# Fitting an antibody to cytochrome b-c1 complex subunit 6

The surface covered by this antibody Fv is a helical face of cytochrome b-c1 complex subunit 6 from flowering plants, together with an adjoining loop. Aromatic side chains fill its middle, with charged residues on either side. Every structure and binding effect described here comes from computation, not measurement.

Target sequence: MSDEEVVDPKATLEVTCKPKCVRQLKEYQACSRRVEGDESGHKHCTGQYFDYWQCIDKCVAPKLFEKLK

Starting Fv: VH: QVQLVQSGAEVKKPGSSVKVSCKASGGSSNLSGSLISWVRQAPGQGLEWMGGIFPIKDTTNYAQKFQGRVTITADESTSTAYMELSSLRSEDTAVYYCARGKGPPVMDVWGQGTTVTVSS VL: DIQMTQSPSSVSTSVGDRVTITCRASQDLLVFLAWYQQKPGKAPKLLIYDAENLKSGVPSRFSGSGSGTDFTLTISTLQPEDFATYYCQQMYKGSITFGGGTKVDIK

Backbone model:
């Protein structure tokens, strides 16, 4: 067996799902640039970061379950 | 102007545990909303992420290498994060850093480092 | 854990040279990669976040590029204060891994 055949199917499905979550990614990136200069430490983009991954997981979950059949 | 101040150097015997503290002070002393990470560096070696905590989500992630030996906690009331490493070995001799990120989960503020020496 | 392969491990170079450092990830990171500079006895310093965004106060001779699995840090015209070790760091889905580092030394 080649190393090329040992692929995490979840990671592969995440690539397929990325186009569906472009808006969430852009919102994270905009937040990231917006808070970059903040010295107070009260501002953060944790919500936007996890919103992106939640969008990805929502797309991946049904596709992954189809592979278990 | 935020600063992360770590506890002092430690000398430990193999098999014991060490707990390093990291207190936020200065401009913002609030840890919530940030990723607080622990990163170590053995003499002459590269950076090695051990784990981190998102206090607002009460979520902790550990690097696979340290799973089972490291415990990371945060106390919001004192603005202090902690890292405890158990079952110490000589290869755990390193400088241990805490770091935080405010925007992306990157580390834009670093503590001064805590040297932990493990020797018999 | 996501593997990060950083190259070269070291480079000997001169002031004024262009320096290129690469990181390759074992899977697609999108833009979730950062670059750090570390001088001996000091904590690392953030240079680049989200693959290509320069942190405030970092000189414009530093640039980051790439997405997916291949990322590059470039120093367009090396200065004396740039002799240091450089690390990439991925942050995909809350996972963090550093590259092995690239030591930039005076020739």
């Amino acid at each position: 067996m080649s190393d090329e055949e040992v692929v995490d199917p979840k990671a592969t499905l995440e690539v397929t799902c990325k186009p569906k979550c472009v808006r969430q990614l852009k919102e994270y990136q905009a937040c990231s640039r917006r808070v970059e200069g903040d010295e107070s430490g009260h501002k953060h983009c944790t919500g936007q970061y996890f919103d992106y991954w939640q969008c990805i997981d929502k797309c991946v979950a049904p596709k992954l379950f189809e592979k278990l059949k | 102007q935020v600063q992360l101040v770590q506890s002092g150097a430690e000398v430990k015997k193999p098999g014991s545990s060490v707990k390093v503290s990291c207190k936020a002070s200065g401009g913002s002393s609030n840890l919530s909303g940030s990723l607080i990470s622990w990163v170590r560096q053995a003499p002459g070696q590269g950076l090695e992420w051990m784990g981190g905590i998102f206090p607002i989500k009460d979520t902790t992630n550990y690097a696979q290498k340290f799973q089972g030996r490291v415990t990371i906690t945060a106390d919001e009331s004192t603005s202090t994060a902690y890292m405890e490493l158990s079952s110490l070995r000589s290869e755990d001799t390193a400088v241990y850093y805490c770091a935080r990120g405010k925007g992306p989960p990157v580390m834009d503020v670093w503590g001064q480092g805590t040297t932990v020496t493990v020797s018999s | 854990d996501i593997q990060m392969t950083q190259s070269p491990s070291s480079v000997s170079t001169s002031v004024g040279d262009r320096v290129t450092i690469t990181c390759r990830a074992s899977q697609d990171l999108l833009v979730f990669l950062a670059w750090y500079q570390q001088k001996p006895g000091k904590a690392p310093k953030l240079l680049i976040y989200d693959a290509e965004n320069l942190k405030s106060g970092v000189p414009s001779r530093f640039s980051g590029s790439g997405s997916g699995t291949d990322f590059t840090l470039t120093i367009s015209t090396l200065q004396p204060e740039d002799f240091a070790t450089y690390y990439c760091q991925q942050m995909y889905k809350g996972s963090i891994t550093f590259g092995g580092g690239t030591k930039v030394d005076i020739k």

Numbering is sequential along each chain, not by an antibody scheme. Binder residues are marked VH or VL, and unmarked residues belong to the target. Each candidate is built on, and compared with, the incumbent: the best design so far.

## 1. What do VH G103L and VL Y92Q do together?

The pair is predicted to leave the complex about as stable, so neither mutation is kept. In CDR-H3, VH Leu103 reaches Ser32, Val35 and Glu36, where glycine made little contact. In CDR-L3, VL Gln92 trades a hydrogen bond with Glu14 for one with Lys18. VL Asp50 also loses Tyr28, so gains and losses may cancel.

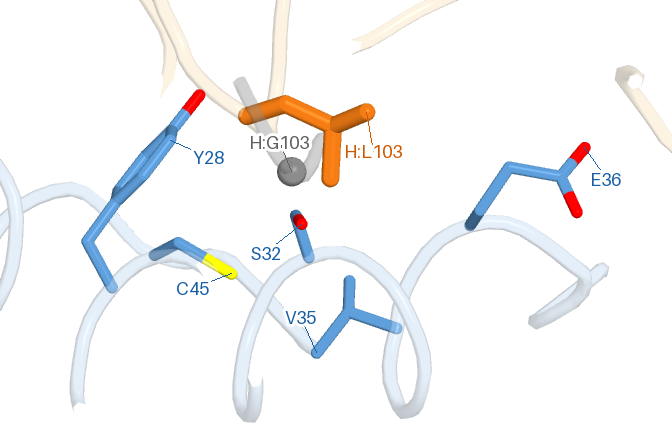
VH G103L beside Tyr28, Ser32, Val35 and Glu36, with the old side chain gray, the new one orange and target residues blue. Here and below, any dashes link polar atoms that lie close in one sampled model; the text goes by what most predictions agree on, which may be fewer bonds.

## 2. How does VL F32L fare?

It is predicted to destabilize the complex and is dropped. VL Phe32, in CDR-L1, nestles among Leu25, Tyr28, Tyr49, Tyr52 and Trp53, while leucine reaches only Tyr28. This aromatic cluster seems to need a broad ring, beyond hydrophobicity alone.

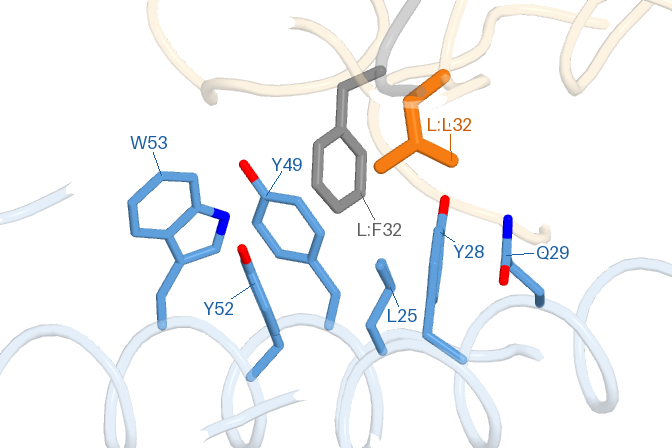
VL F32L among Leu25, Tyr28, Tyr49, Tyr52 and Trp53.

## 3. What about VH I56L with VL Y92P?

Together they are predicted to destabilize the complex, and the incumbent stays. VH Ile56, in CDR-H2, only grazes His44, and leucine makes no lasting contact. VL Pro92 still rests on Trp53 but cannot donate tyrosine's hydrogen bond to Glu14. Proline, which also constrains the backbone, is the likelier cause, though the pairing leaves this open.

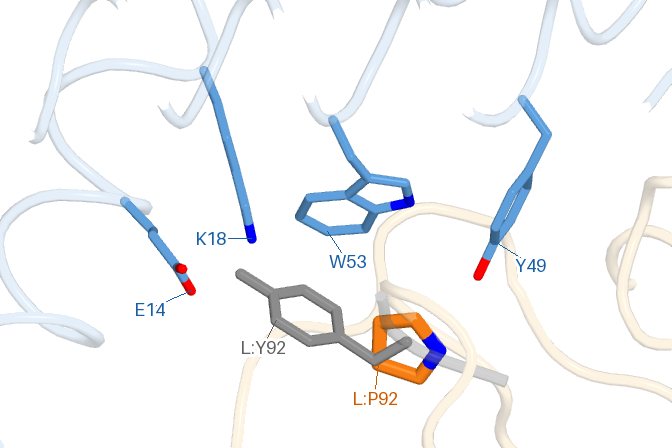
VL Y92P with Glu14, Lys18, Tyr49 and Trp53.

## 4. What happens with VH P104E?

The mutation is predicted to destabilize the complex and is set aside. VH Pro104, in CDR-H3, lies against Tyr28 and Ser32. Glutamate hydrogen-bonds to Tyr28 and touches Tyr49, but VL Ser56 loses a hydrogen bond to Glu36. Placing a charge among these rings may cost more than the new bond returns.

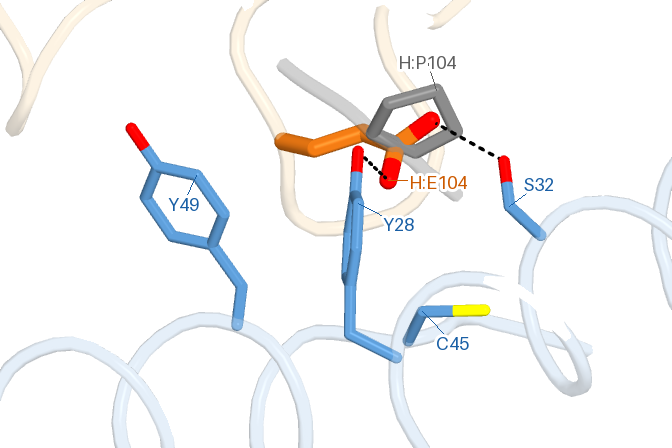
VH P104E near Tyr28, Ser32 and Tyr49, with the old binder overlaid on the new pose.

## 5. And VH P104Q?

Predicted stability hardly changes, so proline stays. VH Gln104 keeps Tyr28 and loses Ser32, while the neighbouring VH Lys102 and VH Gly103 gain hydrogen bonds to the target backbone. Glutamine resembles glutamate in size, which suggests that charge was the previous candidate's problem.

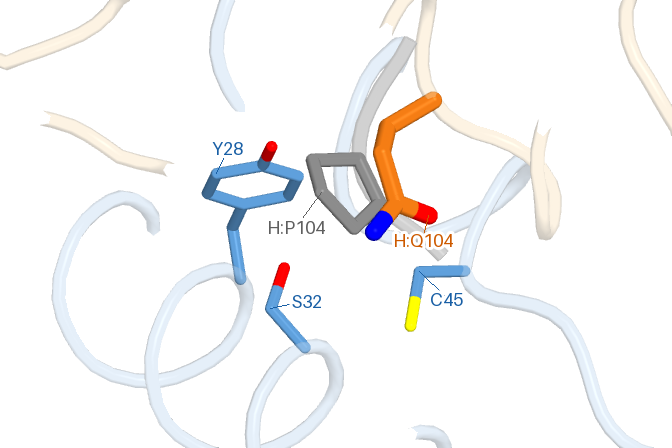
VH P104Q near Tyr28, Ser32 and Cys45.

## 6. What does VL L29I do?

The predicted effect is about neutral, and the incumbent stands. Neither side chain at this CDR-L1 position holds a contact with the target. A few contacts shift elsewhere without evident benefit.

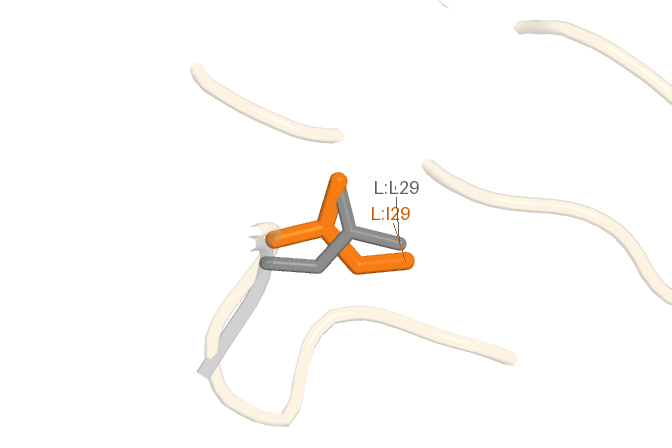
VL L29I, with no target residue close enough to draw.

## 7. How do VL Y92K and VL K93R fare?

This candidate is predicted to stabilize the complex and becomes the incumbent. VL Lys92 replaces tyrosine's hydrogen bond to Glu14 with a salt bridge and still leans on Trp53. VL Arg93 keeps lysine's contacts: salt bridges to Glu14 and Asp57, packing on Trp53 and a backbone hydrogen bond to Tyr49. It also remains near the like-charged Lys10. Added positive charge at this acidic patch plausibly helps, but neither mutation is tested alone.

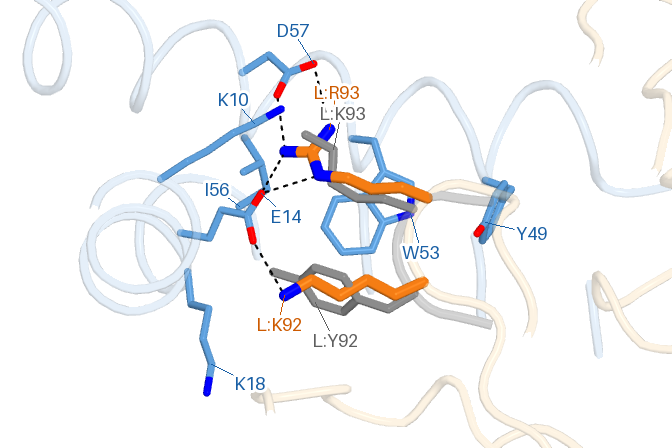
VL Y92K and VL K93R with Lys10, Glu14, Trp53 and Asp57.

## 8. What follows from VH I56N with VH K57E?

The complex is predicted to be about as stable as before, and neither mutation is adopted. VH position 56 stays clear of the target, and VH Glu57 gives up lysine's packing on Phe50. That CDR-H2 contact appears to contribute little.

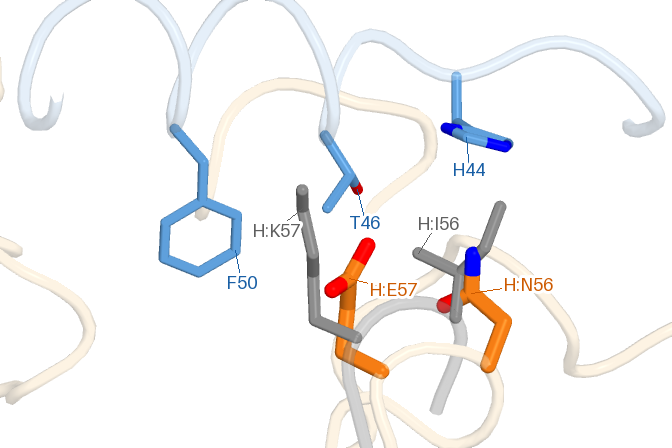
VH I56N and VH K57E near His44, Thr46 and Phe50.

## 9. What about VL D28I with VL R93G?

The pair is predicted to destabilize the complex greatly and is discarded. In CDR-L1, VL Ile28 loses aspartate's salt bridge to Lys18 and its contact with Val15. VL Gly93 keeps the backbone bond to Tyr49, but has no side chain for Glu14, Asp57 or Trp53. Several VH contacts with the target's loop also vanish. The lost charge pairs probably matter, although the cost cannot be divided between the mutations.

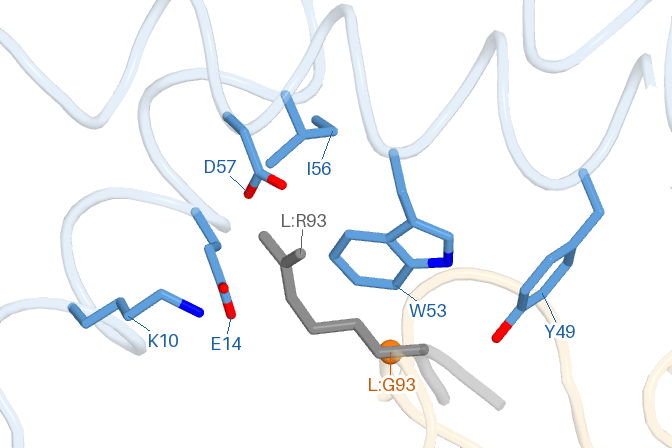
VL R93G with Glu14, Tyr49, Trp53 and Asp57.

## 10. What does VH K57Y do?

It makes little predicted difference to stability, so lysine remains. VH Tyr57 keeps the Phe50 contact and adds Thr46. With lysine, glutamate and tyrosine all tolerated, this position seems undemanding.

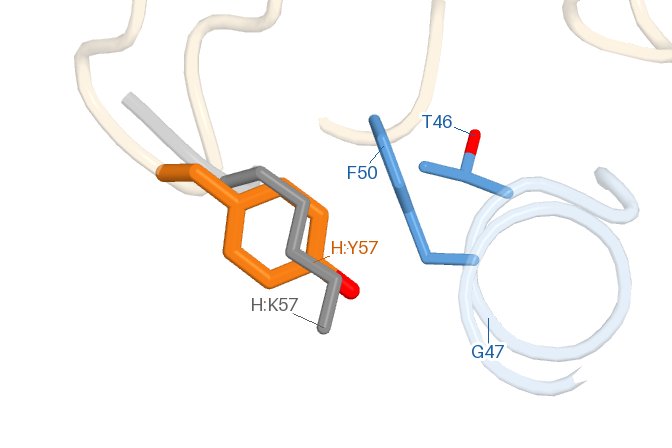
VH K57Y beside Thr46, Gly47 and Phe50.

## 11. How does VL L30V fare?

Valine is predicted to stabilize the complex, making this candidate the incumbent. VL Val30, in CDR-L1, retains leucine's contacts with Lys18 and Tyr52 and adds Leu25. Nearby, VL Asp28 now packs against Lys18 as well as pairing with its charge. The shorter, branched side chain may let the loop sit more snugly against the helices.

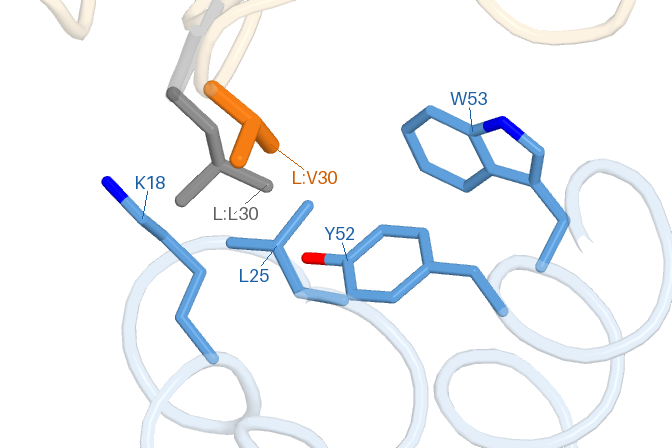
VL L30V among Lys18, Leu25, Tyr52 and Trp53.

## 12. What happens with VH F54I and VH I56V?

Stability is predicted to stay much the same, and the incumbent is retained. VH Ile54 covers Thr46 and Phe50 as phenylalanine did, while VH Val56 loses only glancing contacts. An aliphatic side chain apparently suffices on this patch.

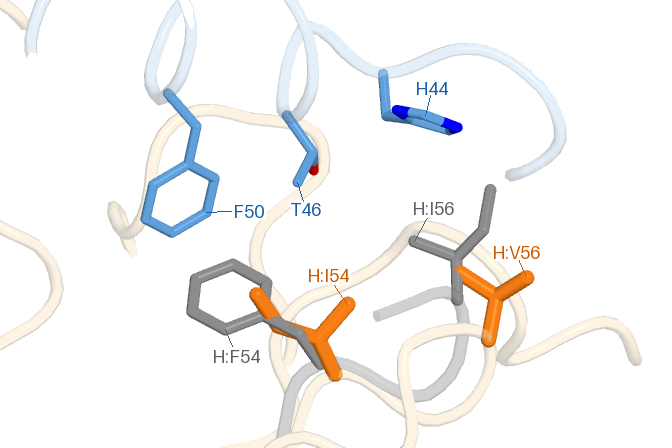
VH F54I and VH I56V near His44, Thr46 and Phe50.

## 13. And VH I56Q?

This mutation is predicted to be roughly neutral and is not kept. VH Ile56 merely brushes His44 and Thr46, and glutamine settles on neither, as fits a position on the interface's fringe.

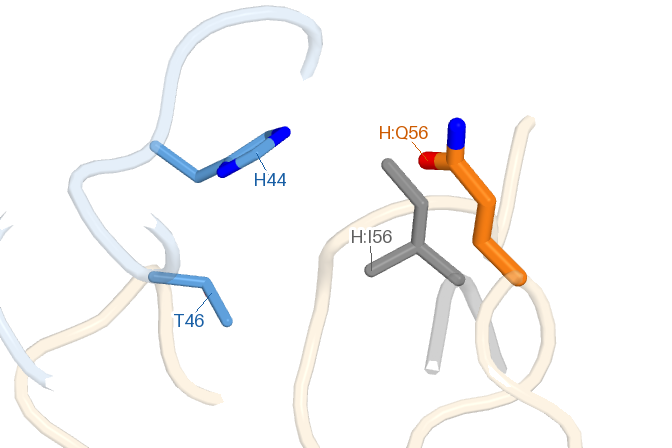
VH I56Q near His44 and Thr46.

## 14. What do VH N30S and VH K102N do together?

They are predicted to have little effect on the complex, so the incumbent holds. VH Ser30, in CDR-H1, loses a faint contact with Gly41. VH Asn102 only skims the target's loop, whereas lysine hydrogen-bonded to the backbones of Asp38 and Cys45. The contacts do not explain why this loss costs so little.

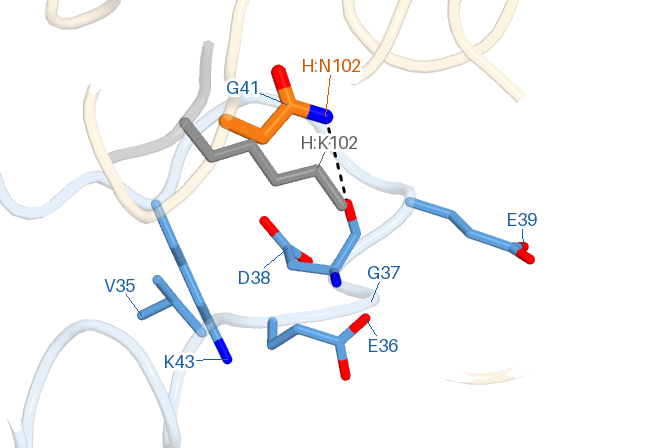
VH K102N beside Val35, Asp38, Gly41 and Lys43.

## 15. What about VH L35T with VH V106H?

No clear change in stability is predicted, and both are left out. VH position 35 has no lasting target contact with either side chain. VH His106 just reaches Tyr28 and Ser32, which valine did not, probably too lightly to matter.

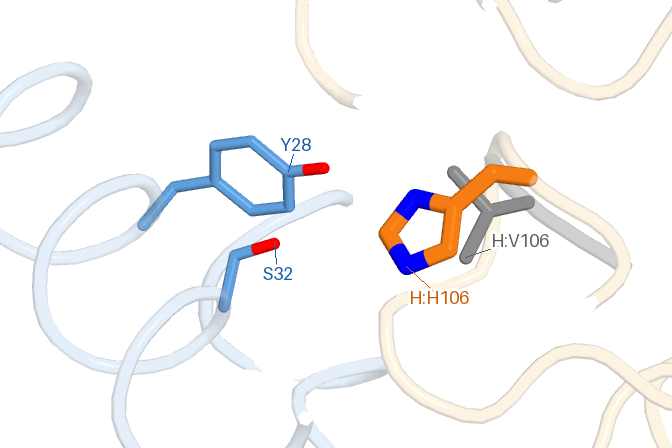
VH V106H near Tyr28 and Ser32.

## What this target wants from a binder

The best design is candidate 11, carrying VL L30V, VL Y92K and VL K93R. Together they are predicted to stabilize the complex greatly relative to the start, with a confidently modelled interface.

Final Fv: VH: QVQLVQSGAEVKKPGSSVKVSCKASGGSSNLSGSLISWVRQAPGQGLEWMGGIFPIKDTTNYAQKFQGRVTITADESTSTAYMELSSLRSEDTAVYYCARGKGPPVMDVWGQGTTVTVSS VL: DIQMTQSPSSVSTSVGDRVTITCRASQDLVVFLAWYQQKPGKAPKLLIYDAENLKSGVPSRFSGSGSGTDFTLTISTLQPEDFATYYCQQMKRGSITFGGGTKVDIK

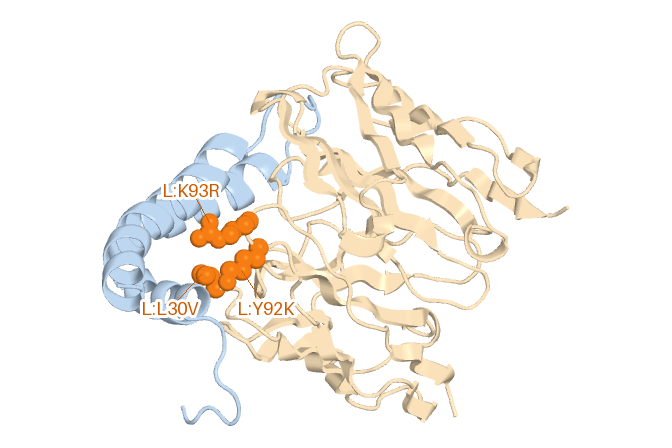
The final complex, with the target pale blue, the binder pale orange and side chains that differ from the start as orange spheres.

The predictions favor a hydrophobic centre flanked by matched charges, supplied largely by VL. They point to an aromatic ring at VL 32 for the tyrosine and tryptophan cluster, and a compact hydrophobic side chain at VL 30 beside Leu25 and Tyr52. Long, positive side chains at VL 92 and 93 suit Glu14, Asp57 and Trp53, while an acid at VL 28 complements Lys18.

VL Asp50, VL Lys55 and VL Ser56 make polar contacts along the stretch from Tyr28 to Glu36, though their importance is untested. VH is more forgiving: position 54 accepts either hydrophobic residue tried, and positions 56 and 57 tolerate varied chemistry.

The predictions argue against shrinking VL Phe32, placing an acid at VH 104, removing the charges at VL 28 and 93 together and, less certainly, putting proline at VL 92.